# Mutations in a minibinder against a cyanobacterial DUF218 protein

The target was a DUF218 domain-containing protein from Cyanobacteriota, possibly a single domain of it, and the binder was a 63-residue minibinder.

Target sequence: MLGLALLWLSRGWWWPAPPPAQLILVLGGDLARERRAAELAQQRGLPVVVSGGSNPEYAQWLFEQRQGLPPGQVQLDYRARDTLSNFTSLVDDLRRARIRHALLVTSSDHMERALLVGRIVAGSRGIHLTPVPVDCGDRCVPEGRRKVWSDGLRAALWVLSGRDLRGWAAAHLPGWLGPDGDPGSVPDRAER

Starting binder: QEYRNYNWFAYVDPDDPEAKERVLREAERIYERLKRKYAGDANVTLSVEELDPNRIFVQIKAW

The target site combined a glycine-rich stretch of loops (G28–D30 and G52–N55), helices bearing L31, R35, E57, Y58, W61 and H110, and a further loop at A80–D82. The binder faced it with three strands and its N-terminal loop. All structures and changes in binding described here were computed, and none was verified experimentally. Each candidate was made from, and compared with, the best design so far, termed the baseline.

## Y3F/N7Q/L51V

Evaluated in silico, Y3F/N7Q/L51V looked like an upgrade and became the baseline. In the binder's N-terminal loop, Y3 had only grazed target R81, whereas F3 lay against A80, R81, D82 and N86 and made a backbone-to-backbone hydrogen bond with R81. Losing the hydroxyl may have helped the ring settle there.

On the first strand, binder N7 had hydrogen-bonded to target N55 and the S54 backbone; the longer Q7 rested against both and bonded to the N55 backbone. Binder V51 retained the leucine's contacts with target Y58 and W61. The binder also repositioned, its N5 and Q59 losing hydrogen bonds, and no single mutation could be credited.

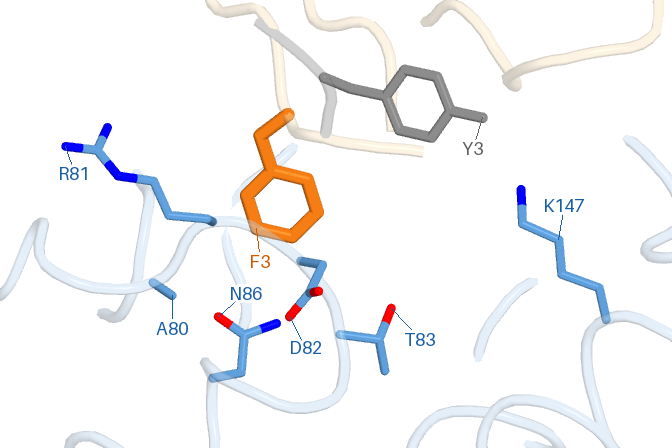
Y3F beside target A80, R81, D82 and N86, with the old side chain gray, the new one orange and target residues blue. Throughout, dashed lines are the polar contacts of just the one model drawn; only those that persist from model to model count as bonds in the text.

## W63Q

When introduced into this binder, W63Q was predicted to impair binding and was dropped. The tryptophan ending the third strand had lain against target H110, while glutamine only brushed H110 and its surroundings. Hydrogen bonds gained elsewhere did not compensate, suggesting that the broad aromatic surface mattered.

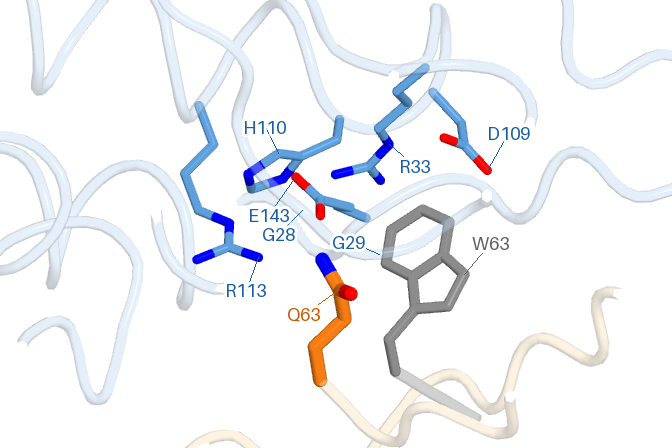
W63Q near target G28, G29, R33 and H110.

## E2D

After E2D, computed affinity was on a par with the baseline, which was retained. Binder E2 had by now only marginal contact with target R81, and the shorter aspartate had no lasting partner, so there was probably little to lose.

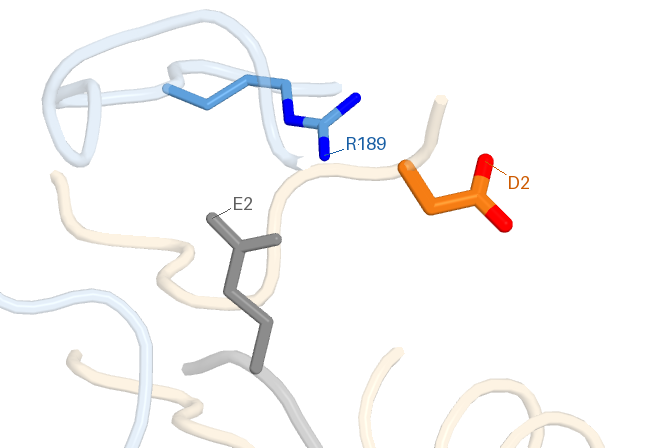
E2D with target R189, the old binder overlaid on the new pose.

## Q1D/R4K/F57Q

In the model, Q1D/R4K/F57Q looked like a severe downgrade and was discarded. Binder positions 1 and 4 made little or no contact before or after. On the third strand, F57 had nestled among target L31, S54, N55 and Y58; glutamine kept L31 and Y58 and hydrogen-bonded to N55, but lost S54. Removing a ring from this partly hydrophobic patch was the likeliest cause, although it was not isolated.

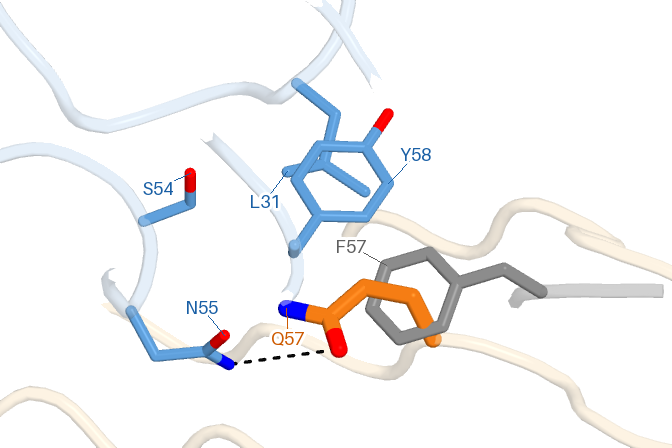
F57Q among target L31, S54, N55 and Y58.

## K61H

K61H had no appreciable effect on predicted binding and was not adopted. The binder's third-strand lysine had donated hydrogen bonds to the backbone of target G28 and G52, while histidine kept only the contact with G29. Those bonds were either dispensable or offset by a new one from binder Q7 to the target G53 backbone.

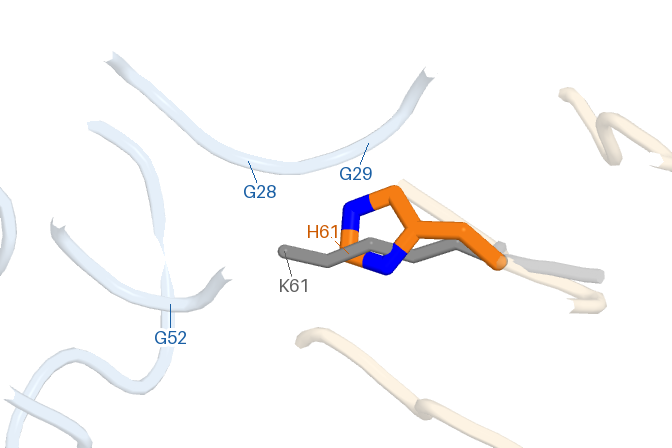
K61H beside target G28, G29 and G52.

## F57P

F57P brought a large predicted loss in affinity and was rejected. The complex could not be modelled reliably, so no new contacts could be assigned. Proline removed the ring that had met target L31, S54, N55 and Y58 and, lacking a backbone NH, may also have disrupted the binder's sheet.

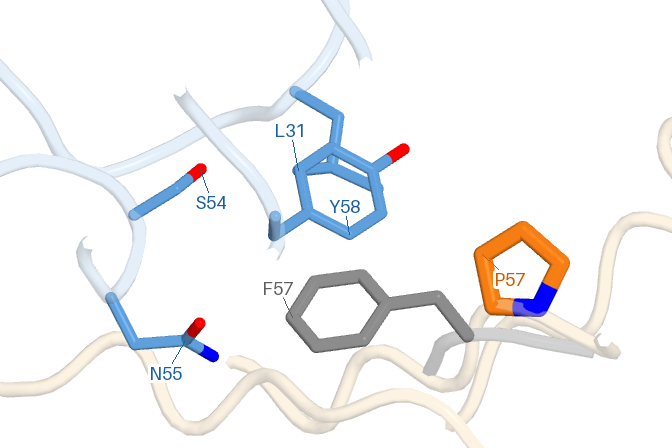
F57P with target L31, S54, N55 and Y58.

## E28D

Checked computationally, E28D appeared neutral, and the baseline stood. Neither acid at this position in the binder's helix engaged the target consistently, which fitted the lack of effect.

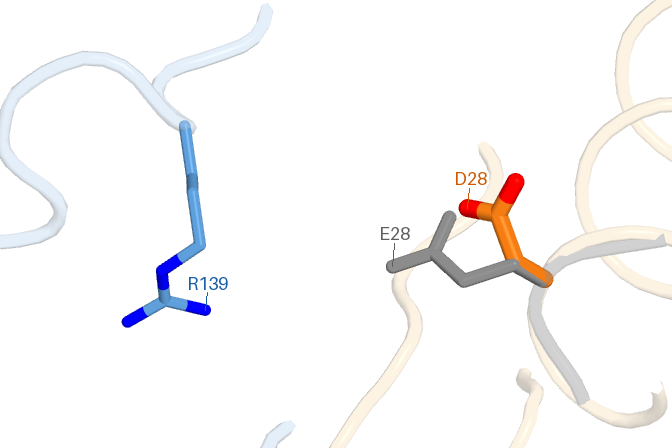
E28D with target R139.

## E2V

Introducing E2V was predicted to weaken binding greatly, and it was set aside. Valine made no lasting contact in place of the glutamate's slight one with target R81. The binder moved, however, and its F3 lost target A80, N86 and the backbone bond to R81. Since aspartate had been tolerated, the β-branched valine may have distorted the loop presenting F3.

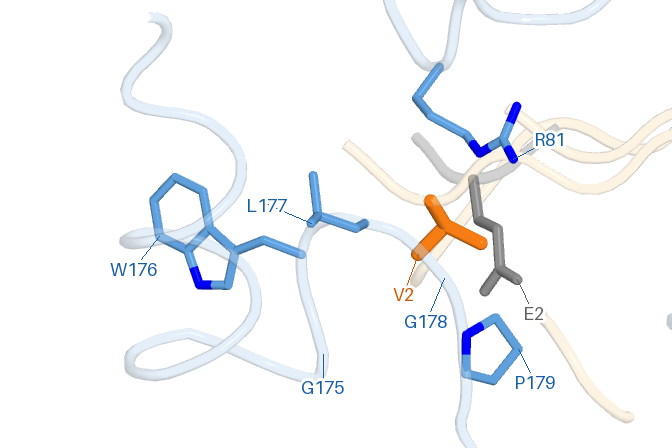
E2V near target R81 and G175–P179.

## E2K/F9W/R55K

With E2K/F9W/R55K, modelled affinity matched the baseline, so none was kept. Binder K2 leaned on target R81 and formed a salt bridge with D180. On the first strand, W9 preserved the phenylalanine's contacts with target E57 and Y58 and added a hydrogen bond to E57, while K55 on the third strand maintained the arginine's salt bridge to E57. The binder shifted, and the added bonds yielded no net advantage.

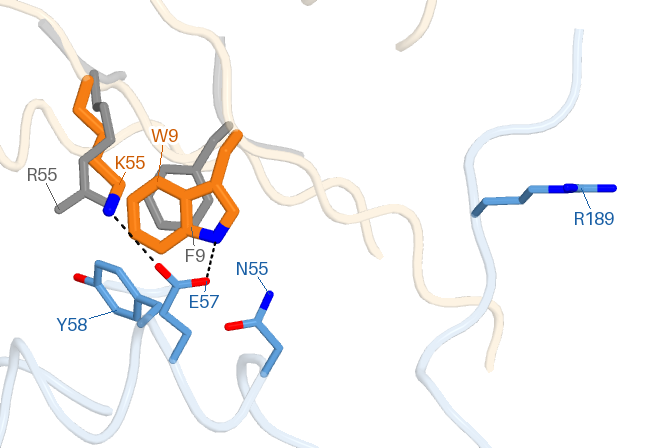
F9W and R55K near target N55, E57 and Y58.

## F3P/L46V/V51F

In silico, F3P/L46V/V51F looked far worse and was abandoned. Proline at binder position 3 forfeited every contact with target A80–D82 and N86, merely skimming R189 as the binder moved. On the second strand, V46 lost a faint contact with target R139, and the bulkier F51 kept W61 but lost Y58. The detached loop offered a plausible explanation, though the three effects could not be separated.

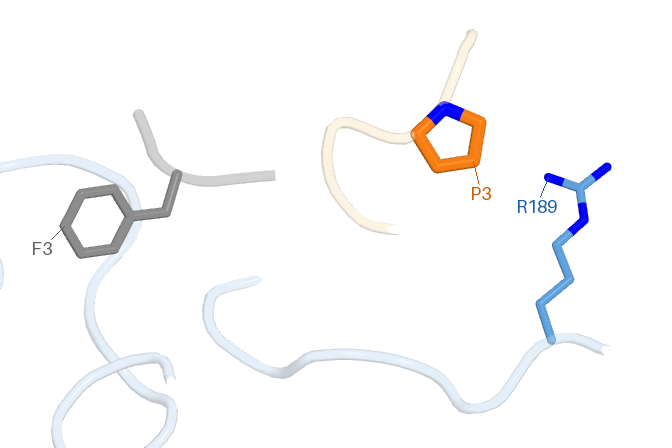
F3P with target R189, the old binder overlaid on the new pose.

## Q1G/R4Y/W63Q

Together, Q1G/R4Y/W63Q were predicted to impair binding severely and were not retained. Binder position 1 remained peripheral, and Y4 reached target D182 where arginine had had no partner. Binder Q63 made a backbone hydrogen bond with target R113 but gave up the tryptophan's contact with H110. W63Q alone had been harmful, but the contacts did not explain the larger loss here.

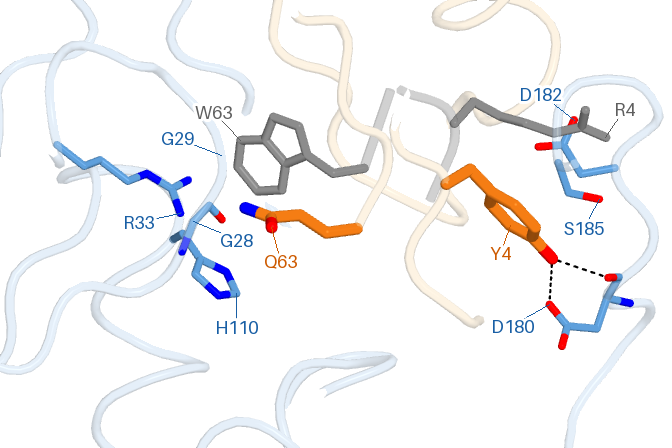
W63Q and R4Y with target R33, H110, D180 and D182.

## E2Y

After E2Y, expected affinity was essentially unchanged, as was the baseline. Tyrosine lay against target R81 and R166, where glutamate had only grazed R81. Aromatic rings pair well with arginine, but this contact at the edge of the interface apparently added little.

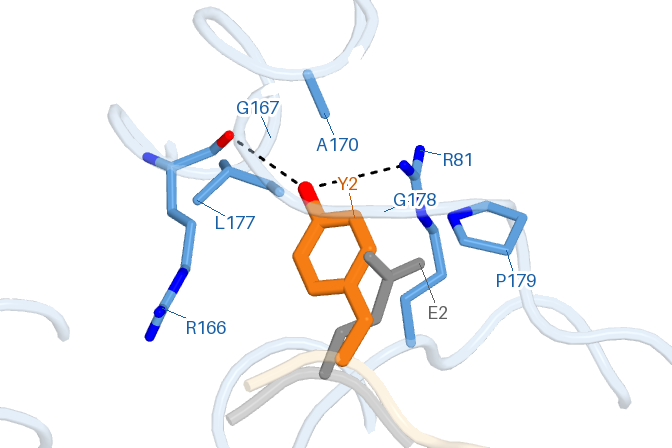
E2Y near target R81 and R166, the old binder overlaid on the new pose.

## Q7T

On computation, Q7T looked like a downgrade and was dropped. Threonine hydrogen-bonded to target N55 but lacked the glutamine's close fit against S54 and N55. The binder shifted, gaining some hydrogen bonds while its F3 lost target N86 and its S47 lost a bond to the L31 backbone. The shorter side chain probably could not span the same gap.

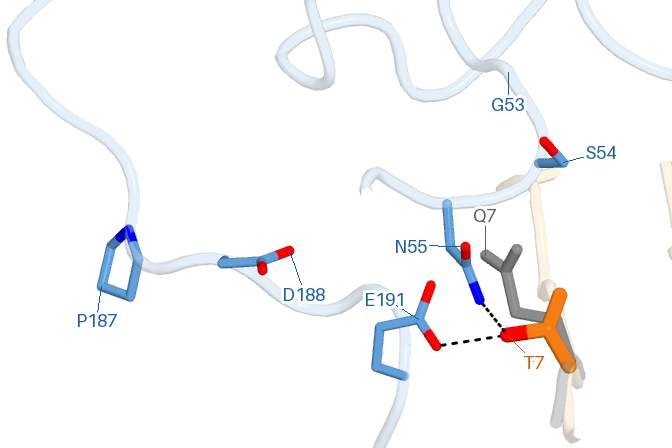
Q7T beside target G53, S54 and N55.

## Q59M

When introduced, Q59M improved predicted binding and became the new baseline. This third-strand glutamine had only brushed the target, whereas methionine settled against G29, D30, L31 and S54. Binder Q7 also gained a bond to the target G53 backbone, and binder K61 a contact with G28. A flexible, nonpolar chain probably filled the space beside target L31 better than an amide that had no hydrogen-bond partner.

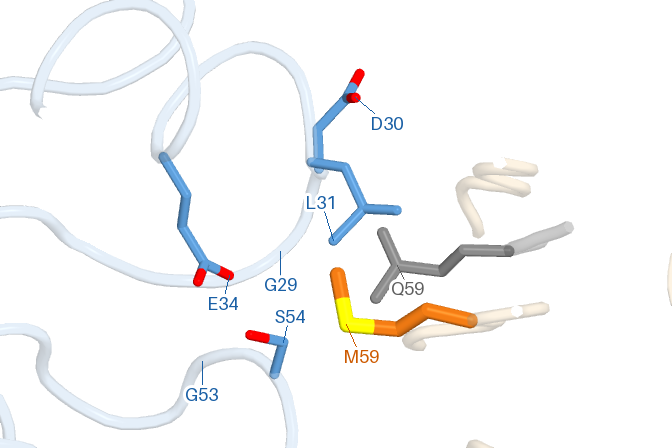
Q59M among target G29, D30, L31 and S54.

## E49M

E49M left computed affinity level with the baseline and was not carried forward. On the second strand, glutamate had formed salt bridges with target R35 and R66, hydrogen-bonded to Y58 and rested against Y58 and W61. Methionine touched all four without polar bonds, and in a shifted complex binder E26 paired with target R189. These gains may have balanced the lost salt bridges.

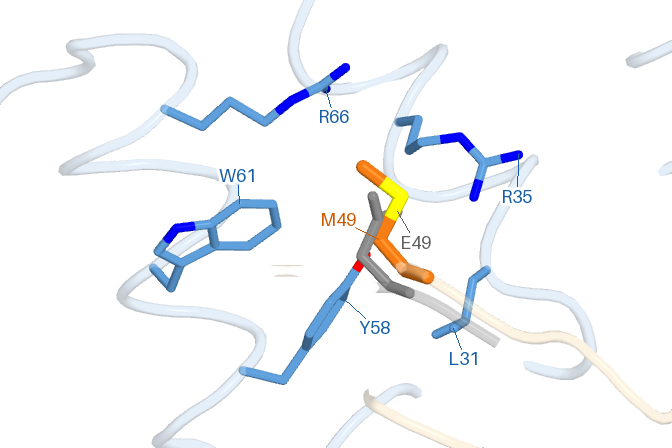
E49M among target R35, Y58, W61 and R66.

## D41N

In the model, D41N made no real difference, and the baseline was kept. Both residues in this binder loop only grazed target K147, so the charge presumably contributed little.

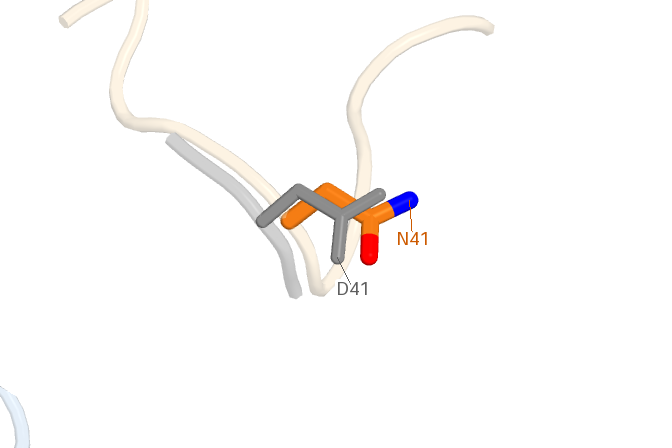
D41N, with no target residue close enough to be drawn.

## Q7G

After Q7G, the binder showed a predicted loss in affinity, and the mutation was rejected. Glutamine had bonded to the backbone of target G53 and N55 and lain against S54 and N55; glycine scarcely reached N55. The binder moved, and its S47 lost a hydrogen bond to target D30. As with threonine, insufficient reach was a likely cause.

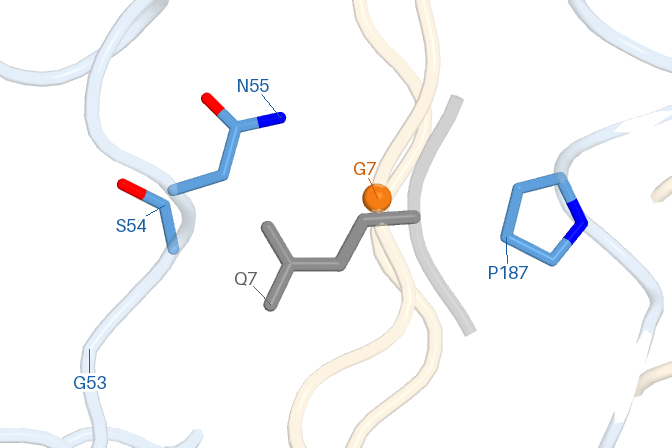
Q7G beside target G53, S54 and N55.

## The resulting design and the target's preferences

The best design carried Y3F/N7Q/L51V/Q59M. It had a confidently modelled interface and was predicted to bind far better than the starting design.

Final binder: QEFRNYQWFAYVDPDDPEAKERVLREAERIYERLKRKYAGDANVTLSVEEVDPNRIFVMIKAW

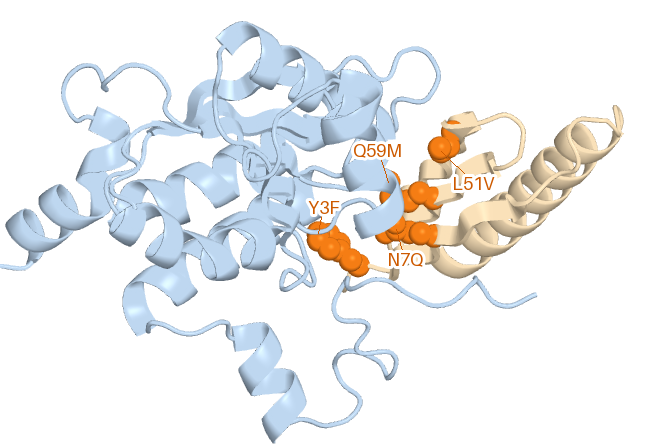
The final complex, with the target pale blue, the binder pale orange and side chains that differ from the start as orange spheres.

The predictions favored hydrophobic side chains around target L31 and S54, supplied by binder F57 and M59, and a large aromatic residue at binder position 63 against target H110. They also favored glutamine at position 7, long enough to reach the target's G53–N55 backbone, and a loop holding F3 against target A80–D82 and N86, although F3 was never varied alone.

Elsewhere the requirements appeared looser. Binder position 49 accepted glutamate or methionine, and position 61 lysine or histidine. An aromatic residue at 9 and a cation at 55 faced target E57 in both versions examined, while the compact V51 met target Y58 and W61. The predictions argued against proline at 57, valine at 2, threonine or glycine at 7 and glutamine at 63, and less certainly against glutamine at 57 and proline at 3. Extra peripheral contacts brought no evident benefit; the models favored filling space at the center of the site while keeping the N-terminal loop seated.